# Reshaping an antibody against a Bacillus helix-turn-helix protein

A phenylalanine juts from a helix of this target, with a lysine on either side. The protein is a helix-turn-helix from an unclassified Bacillus, possibly one domain of something larger, and the binder is an antibody Fv. Nothing here is measured in a lab: all structures and outcomes are computed predictions.

Target: MGGDAVKLTLNVEKVKEYMKFKGWDERALAEEMGVSYEQVYRVFRGLRNPGNEFIAKILKTCAGADFEQLFIFDEVLPKGNDDSNINF

Starting Fv: VH: QVQLQESGPGLVKPSETLSLTCTVSGYSLKNYGVWGWIRQPPGKGLEWIGSILNDVPSLYNPSLKTRVTISVDTSKNQFSLKLSSVTAADTAVYYCARLQLVEREERKSSTWTLDIWGQGTMVTVSS VL: QSALTQPPSASGSPGQSVTISCTGTSSDVGNDNYVSWYQQHPGKAPKLMIYEVSKRPSGVPDRFSGSKSGNTASLTVSGLQAEDEADYYCSSNPGSASIVFGGGTKLTVL

Structure prediction before any mutation:
Amino acid sequence: MGGDAVKLTLNVEKVKEYMKFKGWDERALAEEMGVSYEQVYRVFRGLRNPGNEFIAKILKTCAGADFEQLFIFDEVLPKGNDDSNINF
Amino acid sequence: QVQLQESGPGLVKPSETLSLTCTVSGYSLKNYGVWGWIRQPPGKGLEWIGSILNDVPSLYNPSLKTRVTISVDTSKNQFSLKLSSVTAADTAVYYCARLQLVEREERKSSTWTLDIWGQGTMVTVSS
Amino acid sequence: QSALTQPPSASGSPGQSVTISCTGTSSDVGNDNYVSWYQQHPGKAPKLMIYEVSKRPSGVPDRFSGSKSGNTASLTVSGLQAEDEADYYCSSNPGSASIVFGGGTKLTVL
């Protein structure tokens, strides 16, 4: 299924609510997750989609938060077919 | 207008578990909120017990952490305190409260205040 | 032990000013940390009087003011009135939804 239309993105605002409760900045969150600060930085700014390991780690770190609170399914326009008849 | 009301037994025997409930009116606990428990022994000062963000694991006062649990029941619109293995030192007025986040974008800092309090309920630990 | 130190008592005559101190460390009162103040009359729940060091919630008279210098926050009550007789607590929360209270100050209006 080429150019699939749905991707999983982080609900950054919900994660930030948890971070404010804990008193964590992005570097502290990365440390608690066991990932690089660079990965948190990129995911938070939409520069990178969360991978499976990131998803598992943030769910573990934000214990008690449901998957539906932390993640959003977004549609992605297929690259290279920039016209009005995009199909999914 | 959000209102908070504590309820629970006023007398608890030593070594048992103190269990209190805070009923919230005017706001749904399914929504974002930070809630807390504070106590005050007779004639003494205020002591923060813990805070909870919805159902996310709570923050607890380190001196009480091993004995305290705070939980939320969204179906009853209540949050609760359990304090295990009580002694006479746990005799106090117990308050539930709302923590309000105050953010200042220009300062890039934030603080938590206790802007709404329940009326308090006295709990005596005695045989 | 409380991380925030307040004098156990303070007093003044009607119309005078009284200042209550709250001393901590750079990690709770100093630097960019914020301090709040609560008033508690006997038998009543505390009421928020000052937040963010110096700000007043709606309904709190402007004769209540707050300030901070170094690791010490101060609450000043000017134009002292009989109803100001109460216990006063400072608090801090350096970044998280945890709260540290001072030991409290009993303000007596002579």
């Amino acid at each position: 299924m080429g150019g699939d239309a749905v991707k999983l993105t982080l609900n950054v605002e919900k994660v930030k609510e948890y971070m404010k409760f804990k008193g964590w900045d992005e570097r502290a969150l990365a440390e608690e997750m066991g990932v690089s600060y660079e990965q948190v930085y990129r995911v938070f700014r939409g520069l990178r989609n969360p991978g499976n390991e990131f998803i598992a780690k943030i769910l573990k770190t934000c214990a008690g938060a449901d998957f539906e609170q932390l993640f959003i399914f977004d549609e992605v326009l297929p690259k290279g077919n920039d016209d009005s008849n995009i199909n999914f | 207008q959000v209102q908070l009301q504590e309820s629970g037994p006023g007398l608890v025997k030593p070594s048992e578990t103190l269990s209190l409930t805070c009923t919230v009116s005017g706001y749904s606990l399914k929504n974002y909120g930070v809630w807390g428990w504070i106590r005050q022994p007779p004639g003494k000062g205020l002591e923060w017990i813990g805070s909870i963000l919805n159902d996310v694991p709570s923050l607890y006062n380190p001196s009480l952490k091993t004995r305290v649990t705070i939980s939320v029941d969204t179906s009853k619109n209540q949050f609760s305190l359990k304090l295990s293995s009580v002694t006479a030192a746990d005799t106090a007025v117990y308050y539930c409260a709302r923590l309000q986040l105050v953010e200042r974008e220009e300062r890039k800092s934030s603080t938590w205040t206790l802007d709404i309090w329940g009326q308090g309920t006295m709990v005596t630990v005695s045989s | 032990q409380s991380a925030l130190t307040q004098p156990p008592s303070a007093s003044g005559s009607p119309g005078q000013s009284v200042t209550i101190s709250c001393t901590g460390t750079s990690s709770d009162v100093g630097n960019d940390n914020y301090v709040s103040w609560y008033q508690q009359h006997p038998g009543k729940a505390p009421k928020l009087m000052i937040y963010e060091v110096s700000k007043r919630p709606s309904g709190v008279p402007d004769r209540f003011s707050g300030s901070k210098s170094g690791n010490t926050a101060s609450l000043t009550v000017s134009g002292l009135q009989a109803e100001d007789e109460a216990d006063y607590y400072c608090s801090s929360n350096p970044g998280s939804a945890s709260i540290v209270f001072g030991g409290g100050t009993k303000l007596t209006v002579l």

H: and L: mark the antibody's heavy and light chains, and target residues have no prefix. Numbering is sequential along each chain. Each mutant is built from and compared with the current lead, initially the starting Fv.

1. H:Y32K and H:L53H replace a CDR-H1 tyrosine lying against E17 and a CDR-H2 leucine resting on the phenylalanine, F21. The mutant comes out far behind in the prediction, with no reliable pose. Lysine might seem a natural partner for E17, but both mutations trade hydrophobic surface for polarity, which may be the cost.

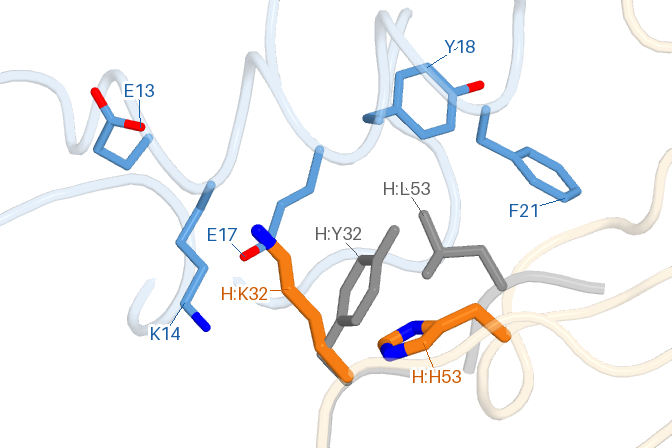
H:L53H and H:Y32K overlaid on the lead's pose near E17, Y18 and F21, with old side chains gray, new ones orange and target residues blue. Throughout, dashed lines are the polar contacts of just the one model drawn; only those that persist from model to model count as bonds in the text.

2. H:V34I enlarges a valine that presses on F21, while H:I52V trims an isoleucine that only grazes it. Together they are expected to reduce affinity sharply. No trustworthy pose emerges to explain this, though the fit around the ring may be too close for even conservative swaps.

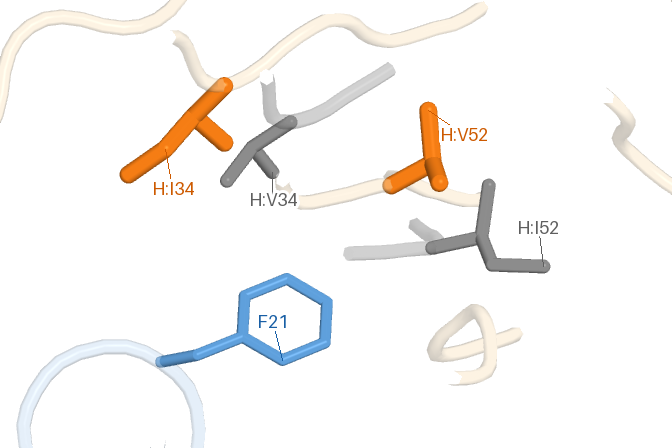
H:V34I and H:I52V beside F21.

3. H:V34R, H:L59Y, H:W112F and L:S96W change residues touching F21 (H:V34, H:L59), K20 (H:W112) and K22 (H:L59, L:S96). Predicted affinity drops steeply, and the binding mode becomes uncertain. A charge beside F21 or crowding around K22 could each be responsible.

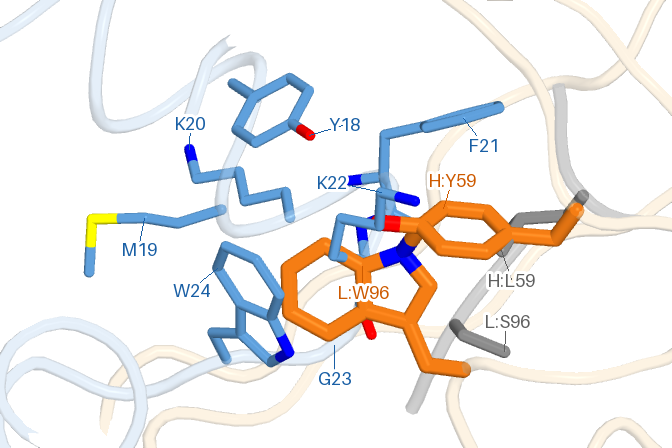
L:S96W and H:L59Y overlaid on the lead's pose near F21, K22 and G23.

4. H:V34F, H:L59E and H:W112R revisit the contacts with F21, K22 and K20, joined by H:T111P at a position with no stable contact. The prediction puts this mutant far behind and cannot place it with confidence. Arginine may repel K20, and glutamate, though complementary to K22, would probably suit F21 poorly.

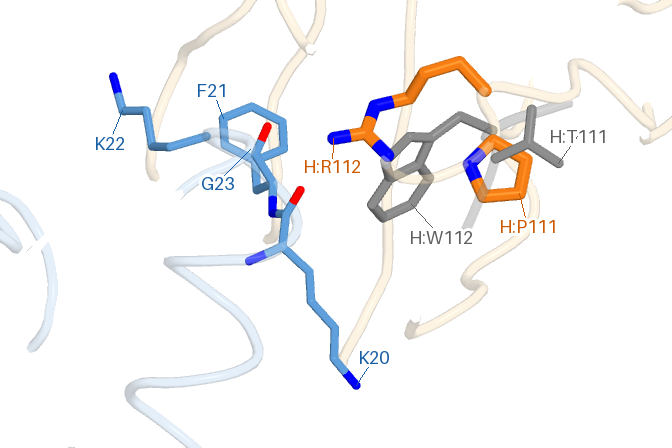
H:W112R and H:T111P overlaid on the lead's pose near K20 and F21.

5. H:S51M and H:L53S alter two neighbors of F21, H:V56F a contact with Y18, and H:W112Y a contact with K20. A large loss of affinity is expected. With no dependable pose, one can only suspect that moving bulk around F21 leaves both a clash and a gap.

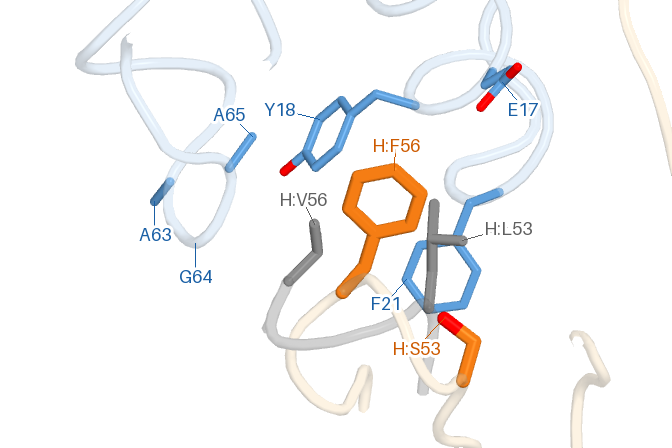
H:V56F and H:L53S near Y18, F21 and A65.

6. H:P57G removes a proline sitting against A63, and H:L101Y replaces a CDR-H3 leucine on K20. This mutant comes out far ahead in the prediction and becomes the current lead. H:G57 only skims the target, but H:L53 now reaches Y18 and H:V56 reaches A65. H:Y101 stays on K20, while H:E103 loses its packing and salt bridge there. Glycine may let CDR-H2 settle closer, and an aromatic face suits lysine, but the two effects cannot be separated.

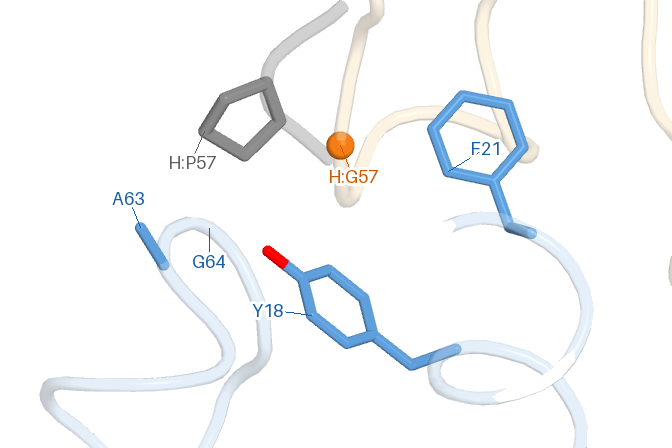
H:P57G near Y18, F21, A63 and G64.

7. H:Y32N shortens the side chain against E17, and H:Y101F strips the hydroxyl from the ring on K20. The pair is expected to reduce affinity greatly. H:N32 hydrogen bonds to E17, H:F101 still meets K20, and H:V56 exchanges its A65 contact for a backbone hydrogen bond with D66. The new bonds seem not to repay the lost ring or hydroxyl.

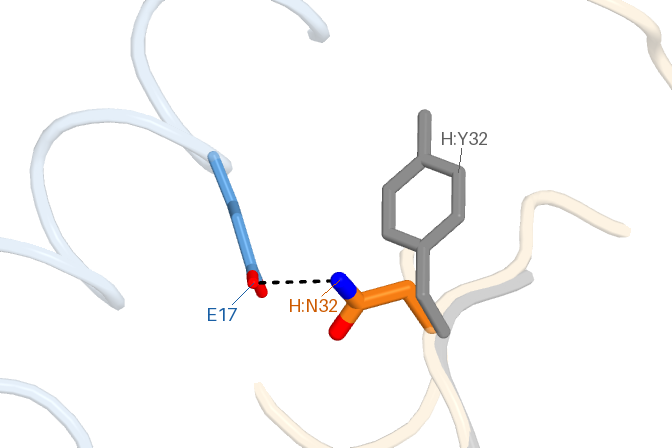
H:Y32N beside E17, with the earlier binder overlaid on the new pose.

8. H:S51L enlarges the serine against F21, and H:E103D shortens a glutamate that now only brushes K20. The result falls well behind in the prediction, without a credible pose. Since H:E103 is already peripheral, crowding at F21 looks the likelier cause.

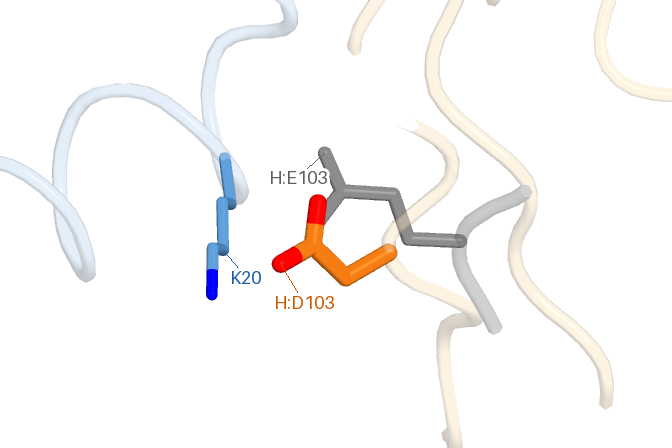
H:E103D overlaid on the lead's pose near K20.

9. H:S51T adds a methyl group beside F21, and H:L59N makes the leucine spanning F21 and K22 polar. Modelled affinity is much lower. Both new residues touch F21, and H:N59 hydrogen bonds to its backbone and to K22. Those bonds may be poor compensation for hydrophobic cover over K22, or threonine may already be too big.

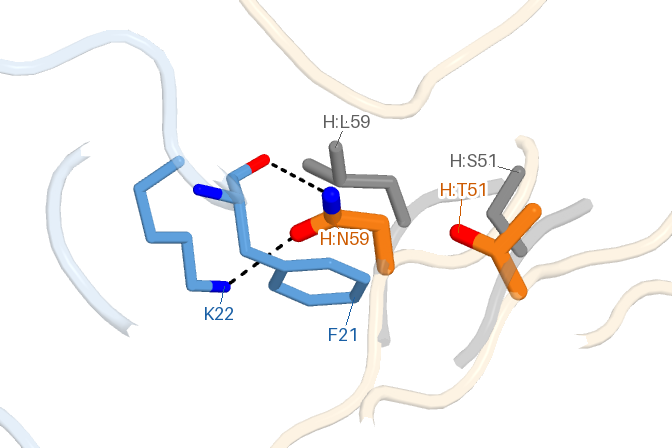
H:L59N and H:S51T beside F21 and K22.

10. H:V56M lengthens the valine touching Y18 and A65, and H:L59M replaces the leucine on F21 and K22. The change is expected to enhance affinity, and this becomes the current lead. H:M56 leaves Y18, lies against K14, A65 and Q69, and forms a backbone-to-backbone hydrogen bond with A65. H:M59 keeps the leucine's partners. Longer reach at H:56 is a plausible explanation, though either methionine could contribute.

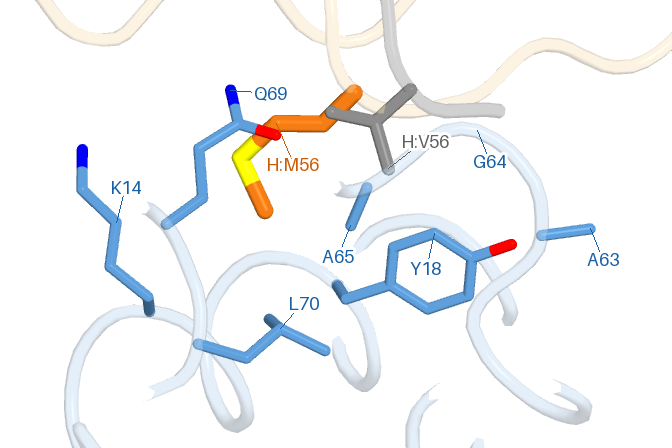
H:V56M among K14, Y18, A65 and Q69.

11. H:K30S changes a lysine with no lasting target contact, and H:D55N neutralizes an aspartate hydrogen bonded to Q69. The prediction is essentially level, so the lead stays. H:S30 remains unengaged and H:N55 only grazes G64 and Q69, suggesting that the bond to Q69 is dispensable.

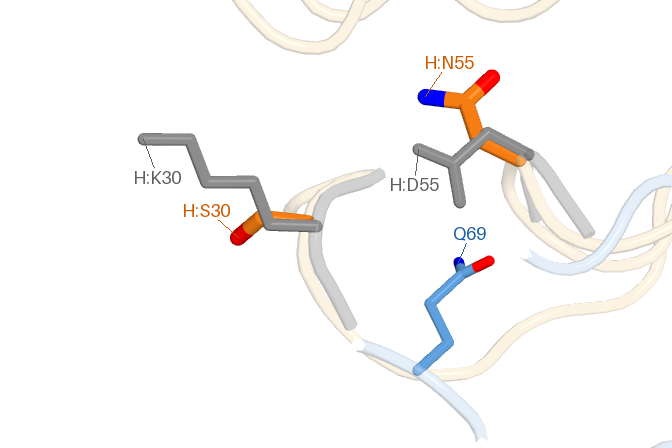
H:D55N and H:K30S, with Q69 shown.

12. H:S58N replaces a serine at the fringe of F21 and K22, and H:Y101H swaps the ring on K20. Expected affinity hardly moves, and neither mutation is kept. H:N58 stays marginal and H:H101 still rests on K20, so a smaller polar ring can apparently do this job.

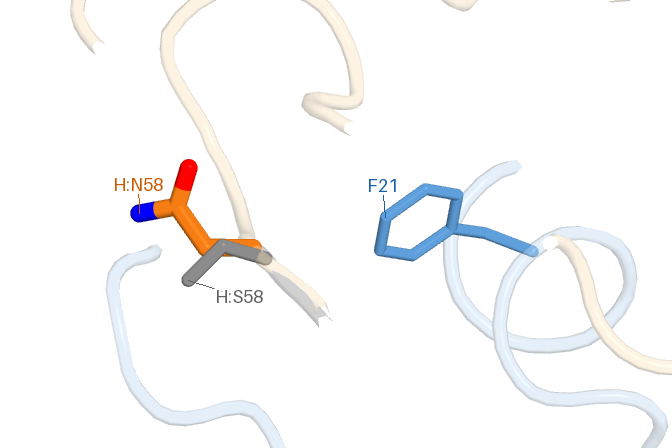
H:S58N near F21.

13. H:D55R and H:M59T alter the partner of Q69 and the cover over F21 and K22. In CDR-L3, L:G95Q and L:S96H change a glycine skimming K20 and G23 and a serine against K22. The mutant trails badly in the prediction. H:R55 gains a salt bridge and backbone hydrogen bond with D66, but H:T59 retains only F21, L:H96 shifts to G23 and L:Q95 makes no stable contact. H:W112 also leaves K20, and L:A97 loses its packing and backbone bond with F21. Damage at the center probably outweighs the gain at the edge.

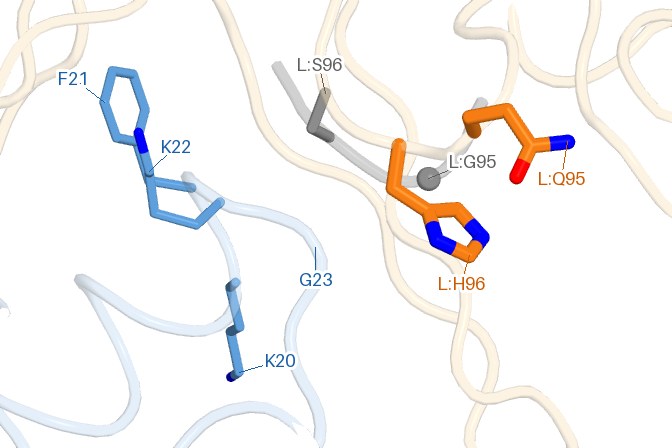
L:S96H and L:G95Q near K20, F21, K22 and G23.

14. H:S58T changes the serine bordering F21 and K22, alongside H:K30S, H:R104N and L:D32N, all at positions without a persistent contact. This combination comes out ahead in the prediction and takes over as the current lead. The backbone of H:T58 hydrogen bonds to K22, H:M56 lets go of K14, and the other mutated positions remain unengaged. Threonine may steady the loop, but indirect effects of its companions cannot be excluded.

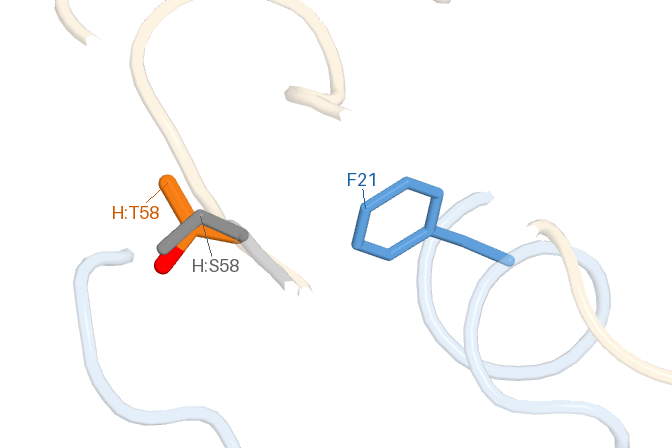
H:S58T beside F21.

15. H:S30K restores the noncontacting lysine, H:D55E lengthens the partner of Q69, H:M56L replaces the methionine on A65 and Q69, and H:M59S shrinks the one on F21 and K22. These are expected to reduce affinity substantially. H:K30 stays unengaged, H:E55 merely brushes G64 and Q69, H:L56 keeps its packing but lacks the A65 backbone bond, and H:S59 reaches only F21. Losing that bond and uncovering K22 are both plausible causes.

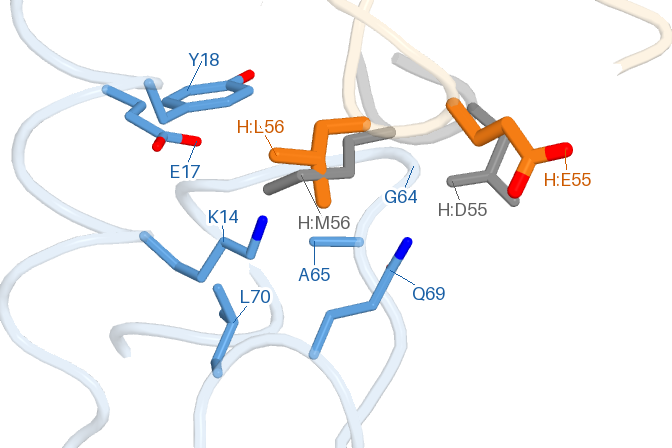
H:M56L and H:D55E near G64, A65 and Q69.

16. H:I52R puts a charge where isoleucine grazes F21, and H:D55G removes the side chain bonded to Q69. The mutant comes out behind in the prediction. H:R52 remains marginal, H:G55 makes a backbone hydrogen bond with D66, H:M56 picks up K14 and Y18, and H:W112 bonds to the backbone of K20. However, H:T58 loses its bond to K22. That may matter, but the contacts do not clearly explain the decline.

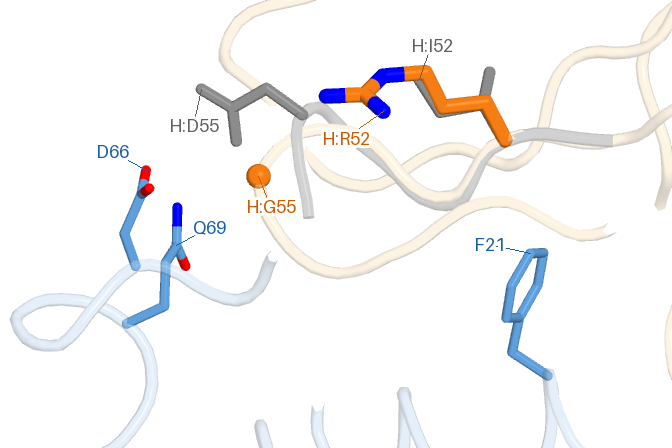
H:D55G and H:I52R near F21, D66 and Q69.

The best design overall is mutant 14, which carries H:K30S, H:V56M, H:P57G, H:S58T, H:L59M, H:L101Y, H:R104N and L:D32N. It is predicted to bind far better than the starting Fv, with a confidently modelled interface.

Final Fv: VH: QVQLQESGPGLVKPSETLSLTCTVSGYSLSNYGVWGWIRQPPGKGLEWIGSILNDMGTMYNPSLKTRVTISVDTSKNQFSLKLSSVTAADTAVYYCARLQYVENEERKSSTWTLDIWGQGTMVTVSS VL: QSALTQPPSASGSPGQSVTISCTGTSSDVGNNNYVSWYQQHPGKAPKLMIYEVSKRPSGVPDRFSGSKSGNTASLTVSGLQAEDEADYYCSSNPGSASIVFGGGTKLTVL

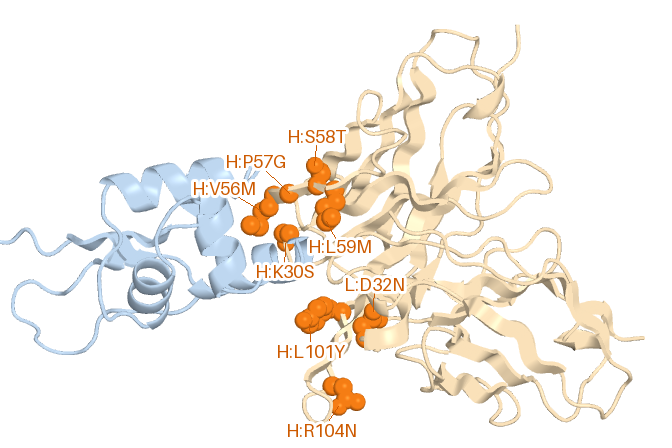
The final complex, with the target pale blue, the binder pale orange and side chains that differ from the start as orange spheres.

The predictions favor a snug, uncharged pocket around F21, made from H:V34, a small H:S51, hydrophobic H:L53 and H:M59, and L:A97 with its backbone hydrogen bond. The flanking residues appear to want packing: H:Y32 on E17, H:W112 and tyrosine or histidine at H:101 on K20, and methionine or leucine at H:59 on K22, joined by L:S96. In CDR-H2, the favored combination is methionine at H:56 against A65 and Q69, glycine at H:57 and threonine at H:58. H:55 appears to accept aspartate or asparagine.

The predictions argue against extra bulk or charge around F21, short polar residues at H:59, and giving up packing for a hydrogen bond or salt bridge. Because every mutant combines several mutations, these preferences are inferences from combinations rather than isolated effects.